How does a binder grip a surface that places acidic side chains beside aromatic and aliphatic ones? Carboxylates are costly to strip of water, while nonpolar groups favor burial. This site on a YbjN domain-containing protein from Actinomadura rubrobrunea presents both chemistries to a nanobody (VHH). All structures and changes in binding described here come from computation, not experiment.

Target sequence: MDKNELRDYWMNLLQKEGFRPEVDDDGDIVFKFEGGWYYIFPGEDDMYFHLIYPNFWPIESEEERARALLAANEATRETKVAKVFLAGNGENVWATAELFCGDPSAVEPVLNRCLRAIGAAVHMFREKMRSDN

Starting nanobody: QVQLVESGGGLVQPRGSLRLSCAASGFTSNIIKMSWYRQAPGKEREMVSTIYYIDDSTNYSDSVKGRFTISRDNAKNTVYLHMNSLKPEDTAVYYCNAVTPSGQPWGQGTQVTVSS

Here is the predicted structure of the unmutated complex.
Amino acid sequence: MDKNELRDYWMNLLQKEGFRPEVDDDGDIVFKFEGGWYYIFPGEDDMYFHLIYPNFWPIESEEERARALLAANEATRETKVAKVFLAGNGENVWATAELFCGDPSAVEPVLNRCLRAIGAAVHMFREKMRSDN
Amino acid sequence: QVQLVESGGGLVQPRGSLRLSCAASGFTSNIIKMSWYRQAPGKEREMVSTIYYIDDSTNYSDSVKGRFTISRDNAKNTVYLHMNSLKPEDTAVYYCNAVTPSGQPWGQGTQVTVSS
């Protein structure tokens, strides 16, 4: 499956599940879910599913960056499938669900579980950051 | 909002090189990816290159692969397009674009002219 076919597959899947996805000018998929903007980057590898919730916690100081690293580690450890990490030079925090699958159709039964995994990881990250004393 | 300003365009000979800069200002911590586009007279705007802030991975159109390199300097909030082995068909106005949750701002463009 080439990149355009893979993108069309993810678009159709999201629409089937009740989302309103759009393709941006770069060819990436974006959709809104529970007040946040989510991305799928189709890429060149049709065996790779990459669901992204970007930039949900801006980092404003070196102290906050150090705390965010610990919180990201905890959130990733405590959830299945989801990763939480600082992007770029530690300017913001991202959450992803990333899977290798032999066929893109394997994602269909687990798409909503991936979204819930990201949600749980983001919640754990936020709780850890807010409980800091 | 993010504001973008391109610079570095100009007149260059074939097989020459040029570096374009796109300086970002404003609320830059929410940028997801930045891209260069170009538009030649009478043609549609086309993607040239994209850099993804998640991991600095890059994407290039087939027409520029191996000749152009996109990079960024986070400390300066600036993305570069290093253009080598320039051809007359690279003549265009080059625009930078940022994608953020709140919108996709564009720069005003910088002219690149490769003389025949």

Residues are numbered sequentially along each chain, not by an antibody scheme. Each step mutates the running best, initially the starting nanobody.

## Step 1: Positions 28 and 99

Binder Thr28 in CDR1 has no stable target contact, and Val99 in CDR3 only grazes target Asp26 and Tyr39. What do p.Thr28Ile and p.Val99Leu do together?

Prediction: The pair is expected to enhance affinity, and both mutations enter the running best. Leu99 rests against target Tyr39, Ile28 brushes target Asn89 and Glu91, and binder Tyr37 gains packing against target Asp26. Leucine's longer reach may help, but neither mutation can be credited separately.

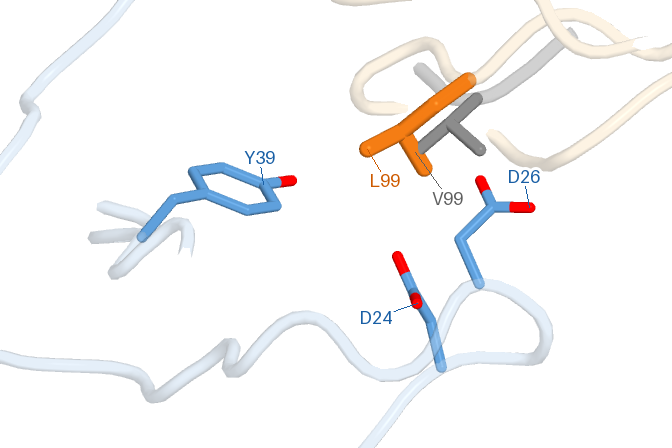
The p.Val99Leu site, with the old side chain in gray, the new one in orange, and target Asp24, Asp26 and Tyr39 in blue. In every panel, a dashed line is a polar contact in that particular model; the text counts only contacts that most of the models share.

## Step 2: Positions 28 and 52

Binder Ile28 lightly contacts target Asn89 and Glu91. Tyr52 in CDR2 hydrogen-bonds to target Asp28 and lies against it and Phe41. How does the design respond to p.Ile28Gln with p.Tyr52Ile?

Prediction: These mutations are predicted to impair binding severely, so the running best stands. The variant cannot be placed reliably on the target. Isoleucine lacks tyrosine's ring and hydrogen-bond donor, a plausible cause, although Gln28 may contribute.

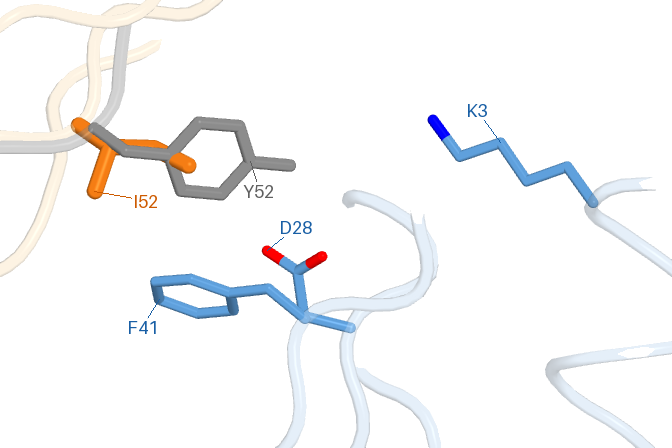
The p.Tyr52Ile site with target Lys3, Asp28 and Phe41.

## Step 3: Position 101

Binder Pro101 in CDR3 makes no lasting contact with the target. What follows from p.Pro101Asn?

Prediction: The mutation is predicted to boost binding greatly and is carried forward. Asn101 hydrogen-bonds to target Asn55 and the backbone of target Pro54, and the backbone of binder Ile31 also gains a bond to Asn55. Binder Tyr37 loses its bond to the target Asp25 backbone and its packing against Asp26. The amide, able to donate and accept hydrogen bonds, probably outweighs those losses by engaging polar groups that proline cannot.

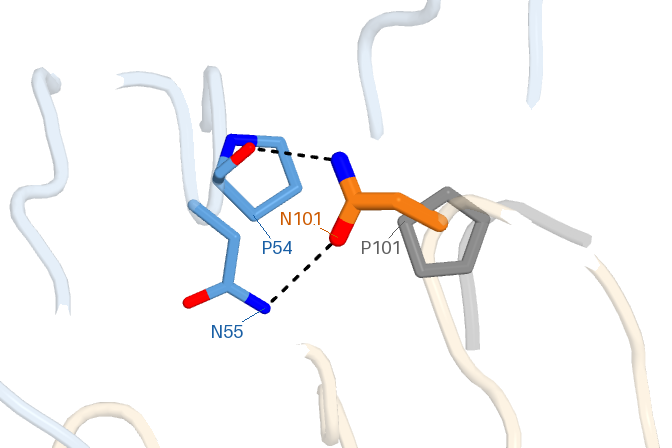
The p.Pro101Asn site beside target Pro54 and Asn55.

## Step 4: Position 30

Binder Asn30 in CDR1 hydrogen-bonds through its backbone to target Asn55. What is the effect of p.Asn30Tyr?

Prediction: Affinity is expected to stay about the same, and the mutation is not kept. Tyr30 preserves the backbone bond and leans on target Pro58, but the added contact appears to be worth little.

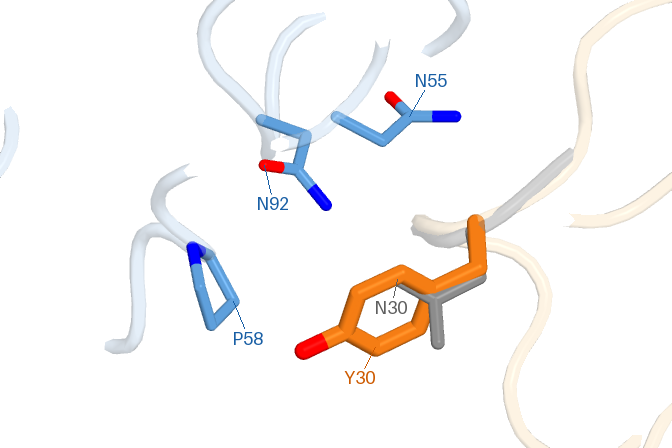
The p.Asn30Tyr site with target Asn55, Pro58 and Asn92.

## Step 5: Position 101

Binder Asn101 hydrogen-bonds to target Asn55 and the Pro54 backbone. How does p.Asn101Gly fare?

Prediction: Glycine is expected to reduce affinity, so Asn101 stays. Those hydrogen bonds disappear, leaving a faint contact with target Trp37. This suggests that asparagine contributes through its amide, beyond simply replacing a rigid proline.

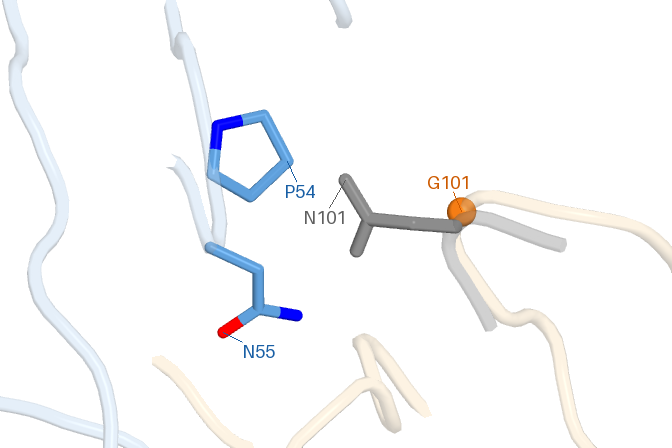
The p.Asn101Gly site beside target Pro54 and Asn55.

## Step 6: Position 31

The backbone of binder Ile31 in CDR1 hydrogen-bonds to target Asn55. What happens with p.Ile31Val?

Prediction: Modelled binding is essentially unchanged, and the running best keeps Ile31. Valine makes the same backbone bond, which presumably explains why the shorter side chain matters so little.

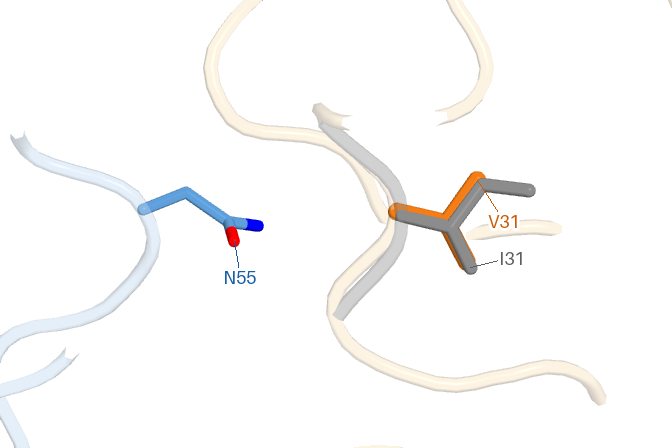
The p.Ile31Val site next to target Asn55.

## Step 7: Position 104

Binder Gln104 in CDR3 has no consistent partner on the target. What does p.Gln104Arg do?

Prediction: Arginine is predicted to improve binding and joins the running best. It forms a salt bridge with target Asp26, while binder Tyr37 recovers its bond to the target Asp25 backbone. A long, positively charged side chain likely suits this acidic loop better than a neutral amide.

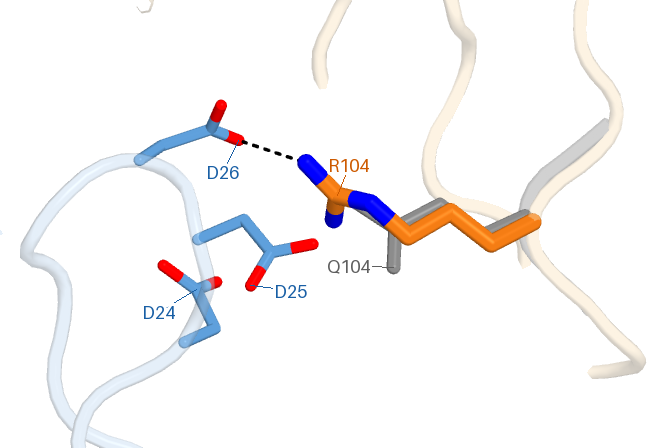
The p.Gln104Arg site with target Asp24, Asp25 and Asp26.

## Step 8: Positions 33 and 52

Binder Lys33 in CDR1 forms salt bridges with target Asp24, Asp26 and Asp28 and presses against Asp26. Binder Tyr52 hydrogen-bonds to target Asp28 and contacts it and Phe41. What results from p.Lys33Arg plus p.Tyr52His?

Prediction: The pair is predicted to leave binding much as it is, and neither mutation is adopted. Both new residues reproduce the old contacts. Binder Met47 and Thr50 gain contacts with target Asp26, while binder Tyr37 loses its bond to the target Asp25 backbone and binder Tyr53 loses its hold on target Gly88. Retaining a positive charge at 33 and a hydrogen-bonding ring at 52 seems sufficient.

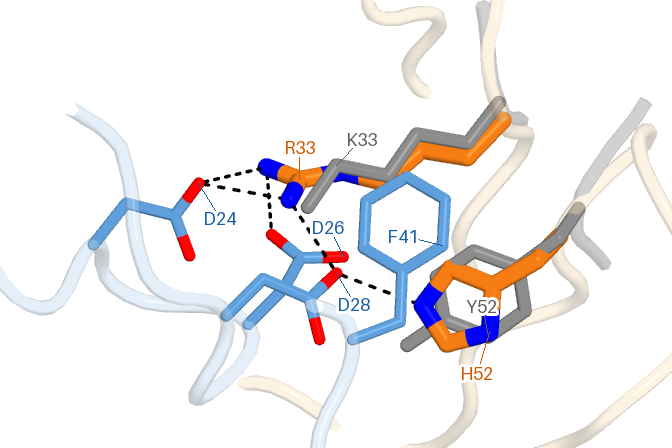
The p.Lys33Arg and p.Tyr52His sites with target Asp24, Asp26, Asp28 and Phe41.

## Step 9: Positions 52 and 54

In the binder's CDR2, Tyr52 engages target Asp28 and Phe41, while Ile54 nestles against target Ile52, Phe85 and Trp94. How do p.Tyr52Phe and p.Ile54Leu affect the design?

Prediction: Together they are predicted to diminish binding sharply and are discarded. Phe52 trades the old contacts for target Tyr39, and Leu54 meets target His50 instead of Ile52 while keeping Phe85 and Trp94. Binder Phe27 loses contact with target Pro58, as does binder Tyr53 with target Gly88. The missing hydroxyl, leucine's different branching, or both may shift how the nanobody sits.

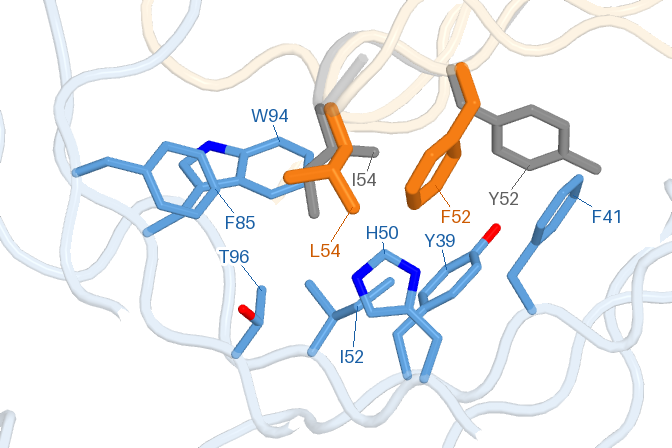
The p.Tyr52Phe and p.Ile54Leu sites amid target residues including Tyr39, His50, Ile52, Phe85 and Trp94.

## Step 10: Position 30

Binder Asn30 reaches target Asn55 through a backbone hydrogen bond. What comes of p.Asn30Phe?

Prediction: No appreciable change in affinity is expected, and Asn30 remains. Phe30 keeps the bond and settles against target Pro58, while binder Phe27 loses its own contact there. As with tyrosine, an aromatic ring here seems to add little to the backbone interaction.

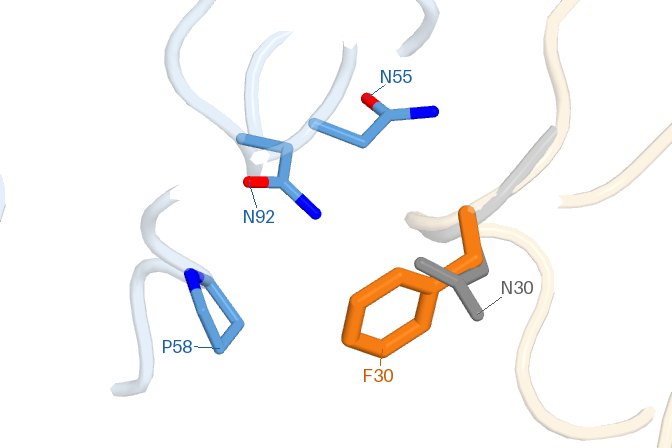
The p.Asn30Phe site with target Asn55, Pro58 and Asn92.

## Step 11: Position 99

Binder Leu99 rests against target Tyr39. What is the consequence of p.Leu99Ala?

Prediction: Binding is predicted to hold roughly steady, and the running best retains Leu99. Alanine hardly reaches target Tyr39, so this packing appears dispensable in the current design. That is a further reason not to assign the gain in step 1 to leucine alone.

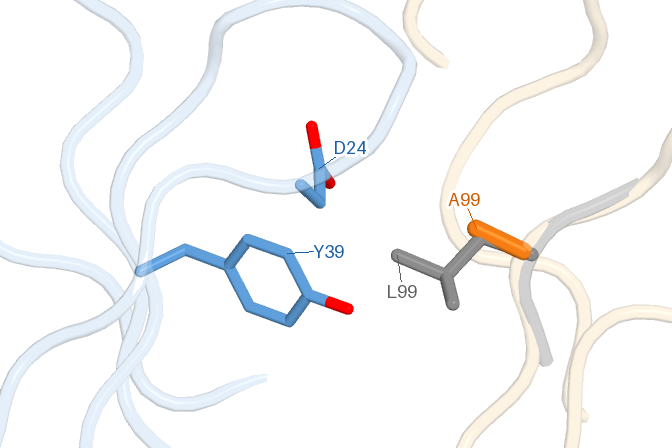
The p.Leu99Ala site near target Asp24 and Tyr39.

## Step 12: Positions 30 and 52

Binder Asn30 makes a backbone bond to target Asn55, and binder Tyr52 bonds to target Asp28 while lying against it and Phe41. What do p.Asn30Tyr and p.Tyr52Val do in combination?

Prediction: They are expected to reduce affinity greatly and are not retained. No dependable model of the complex emerges. Since p.Asn30Tyr alone is neutral in step 4, the likelier cause is valine, which offers neither a ring nor a side-chain hydrogen bond.

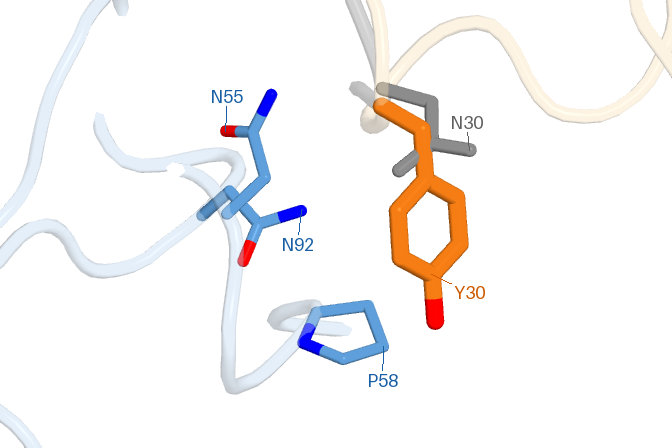
The p.Asn30Tyr site alongside target Asn55, Pro58 and Asn92.

## Step 13: Positions 53 and 54

Binder Tyr53 in CDR2 shares a backbone-to-backbone hydrogen bond with target Gly88 and lies against Gly88 and Trp94. Binder Ile54 contacts target Ile52, Phe85 and Trp94. How does p.Tyr53Phe with p.Ile54Trp fare?

Prediction: The combination is predicted to impair binding heavily, leaving the running best unchanged. Phe53 only skims target Gly88, and Trp54 contacts target His50, Phe85 and Trp94. Binder Phe27 parts from target Pro58. Tryptophan's bulk may displace the loop, though an effect of losing the Tyr53 hydroxyl cannot be excluded.

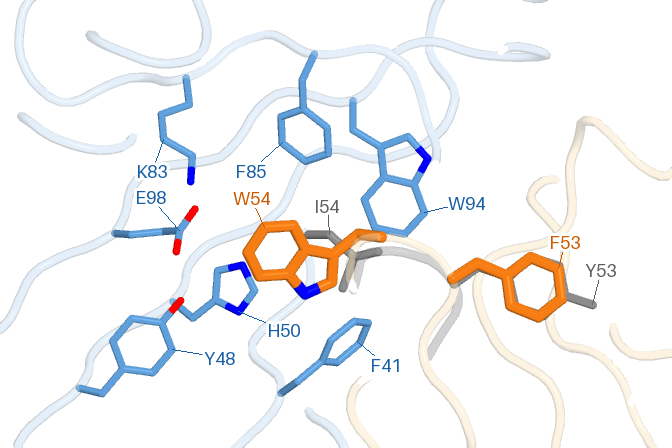
The p.Tyr53Phe and p.Ile54Trp sites with target residues including His50, Phe85 and Trp94.

## Step 14: Position 33

Binder Lys33 pairs its charge with target Asp24, Asp26 and Asp28. What follows from p.Lys33Asn?

Prediction: This single mutation is predicted to diminish binding drastically, so Lys33 stays. The variant's position on the target is too uncertain to assign contacts. Asparagine is short and neutral, and given the tolerance of arginine in step 8, the aspartate cluster probably needs a positive charge on a long side chain.

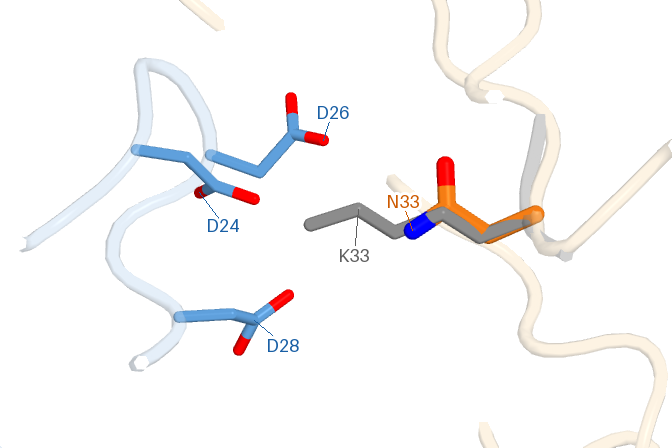
The p.Lys33Asn variant overlaid on the running best's pose, with target Asp24, Asp26 and Asp28.

## Step 15: Positions 54 and 101

Binder Ile54 sits against target Ile52, Phe85 and Trp94, and binder Asn101 bonds to target Asn55 and the Pro54 backbone. What is the effect of p.Ile54Phe plus p.Asn101Gln?

Prediction: The pair is expected to reduce affinity by a wide margin and is dropped. Phe54 contacts target His50, Phe85, Trp94 and Thr96, while Gln101 keeps the bond to target Pro54 but misses Asn55. Packing is also lost between binder Phe27 and target Pro58, and between binder Tyr53 and target Gly88. The bulkier ring, the longer amide, or both could be responsible.

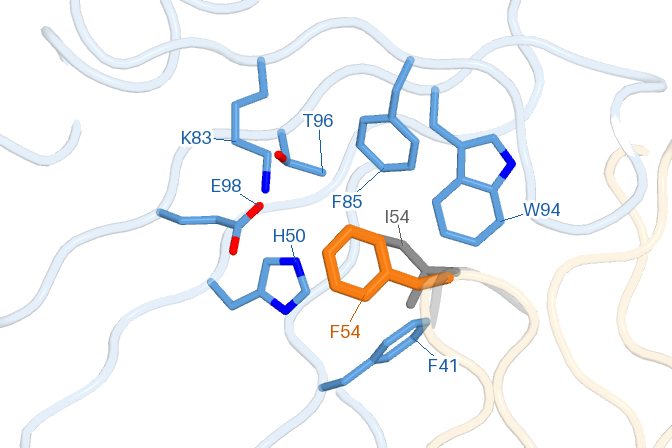
The p.Ile54Phe site with target residues including His50, Phe85, Trp94 and Thr96.

## What this target wants

The best design overall, reached in step 7, carries p.Thr28Ile, p.Val99Leu, p.Pro101Asn and p.Gln104Arg. Together these are predicted to improve binding greatly over the start, with a confidently modelled interface.

Final nanobody: QVQLVESGGGLVQPRGSLRLSCAASGFISNIIKMSWYRQAPGKEREMVSTIYYIDDSTNYSDSVKGRFTISRDNAKNTVYLHMNSLKPEDTAVYYCNALTNSGRPWGQGTQVTVSS

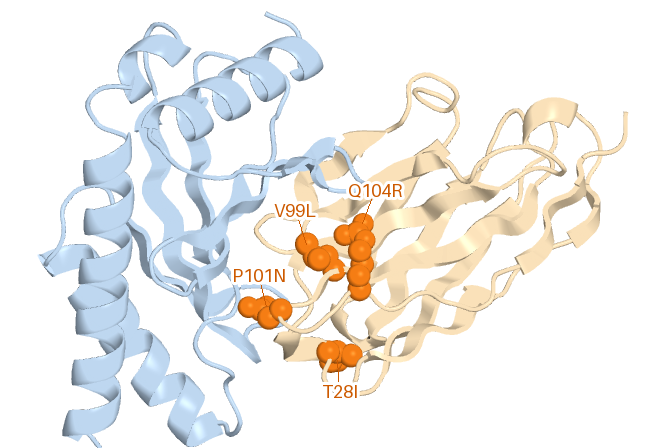
The whole final complex, with the target pale blue, the binder pale orange, and side chains that differ from the start as orange spheres.

At the target's acidic stretch from Asp24 to Asp28, the predictions favor long, positive side chains at binder positions 33 and 104, supported by hydrogen bonds from binder Ser35 and Tyr37. Binder position 52 appears to need a ring that can hydrogen-bond, either tyrosine or, at least alongside Arg33, histidine. Beside target Pro54 and Asn55, they favor asparagine at binder position 101.

The nonpolar surface around target Trp94 is covered by binder Ile32, Tyr53 and Ile54. Isoleucine is the safest choice at 54, since every replacement loses contact with target Ile52 and accompanies much weaker predicted binding, though always with a second mutation. Binder positions 30, 31 and 99 are more forgiving.

The predictions argue against removing the charge at binder position 33, placing a purely nonpolar side chain at 52, enlarging or reshaping 54, or stripping the amide from 101.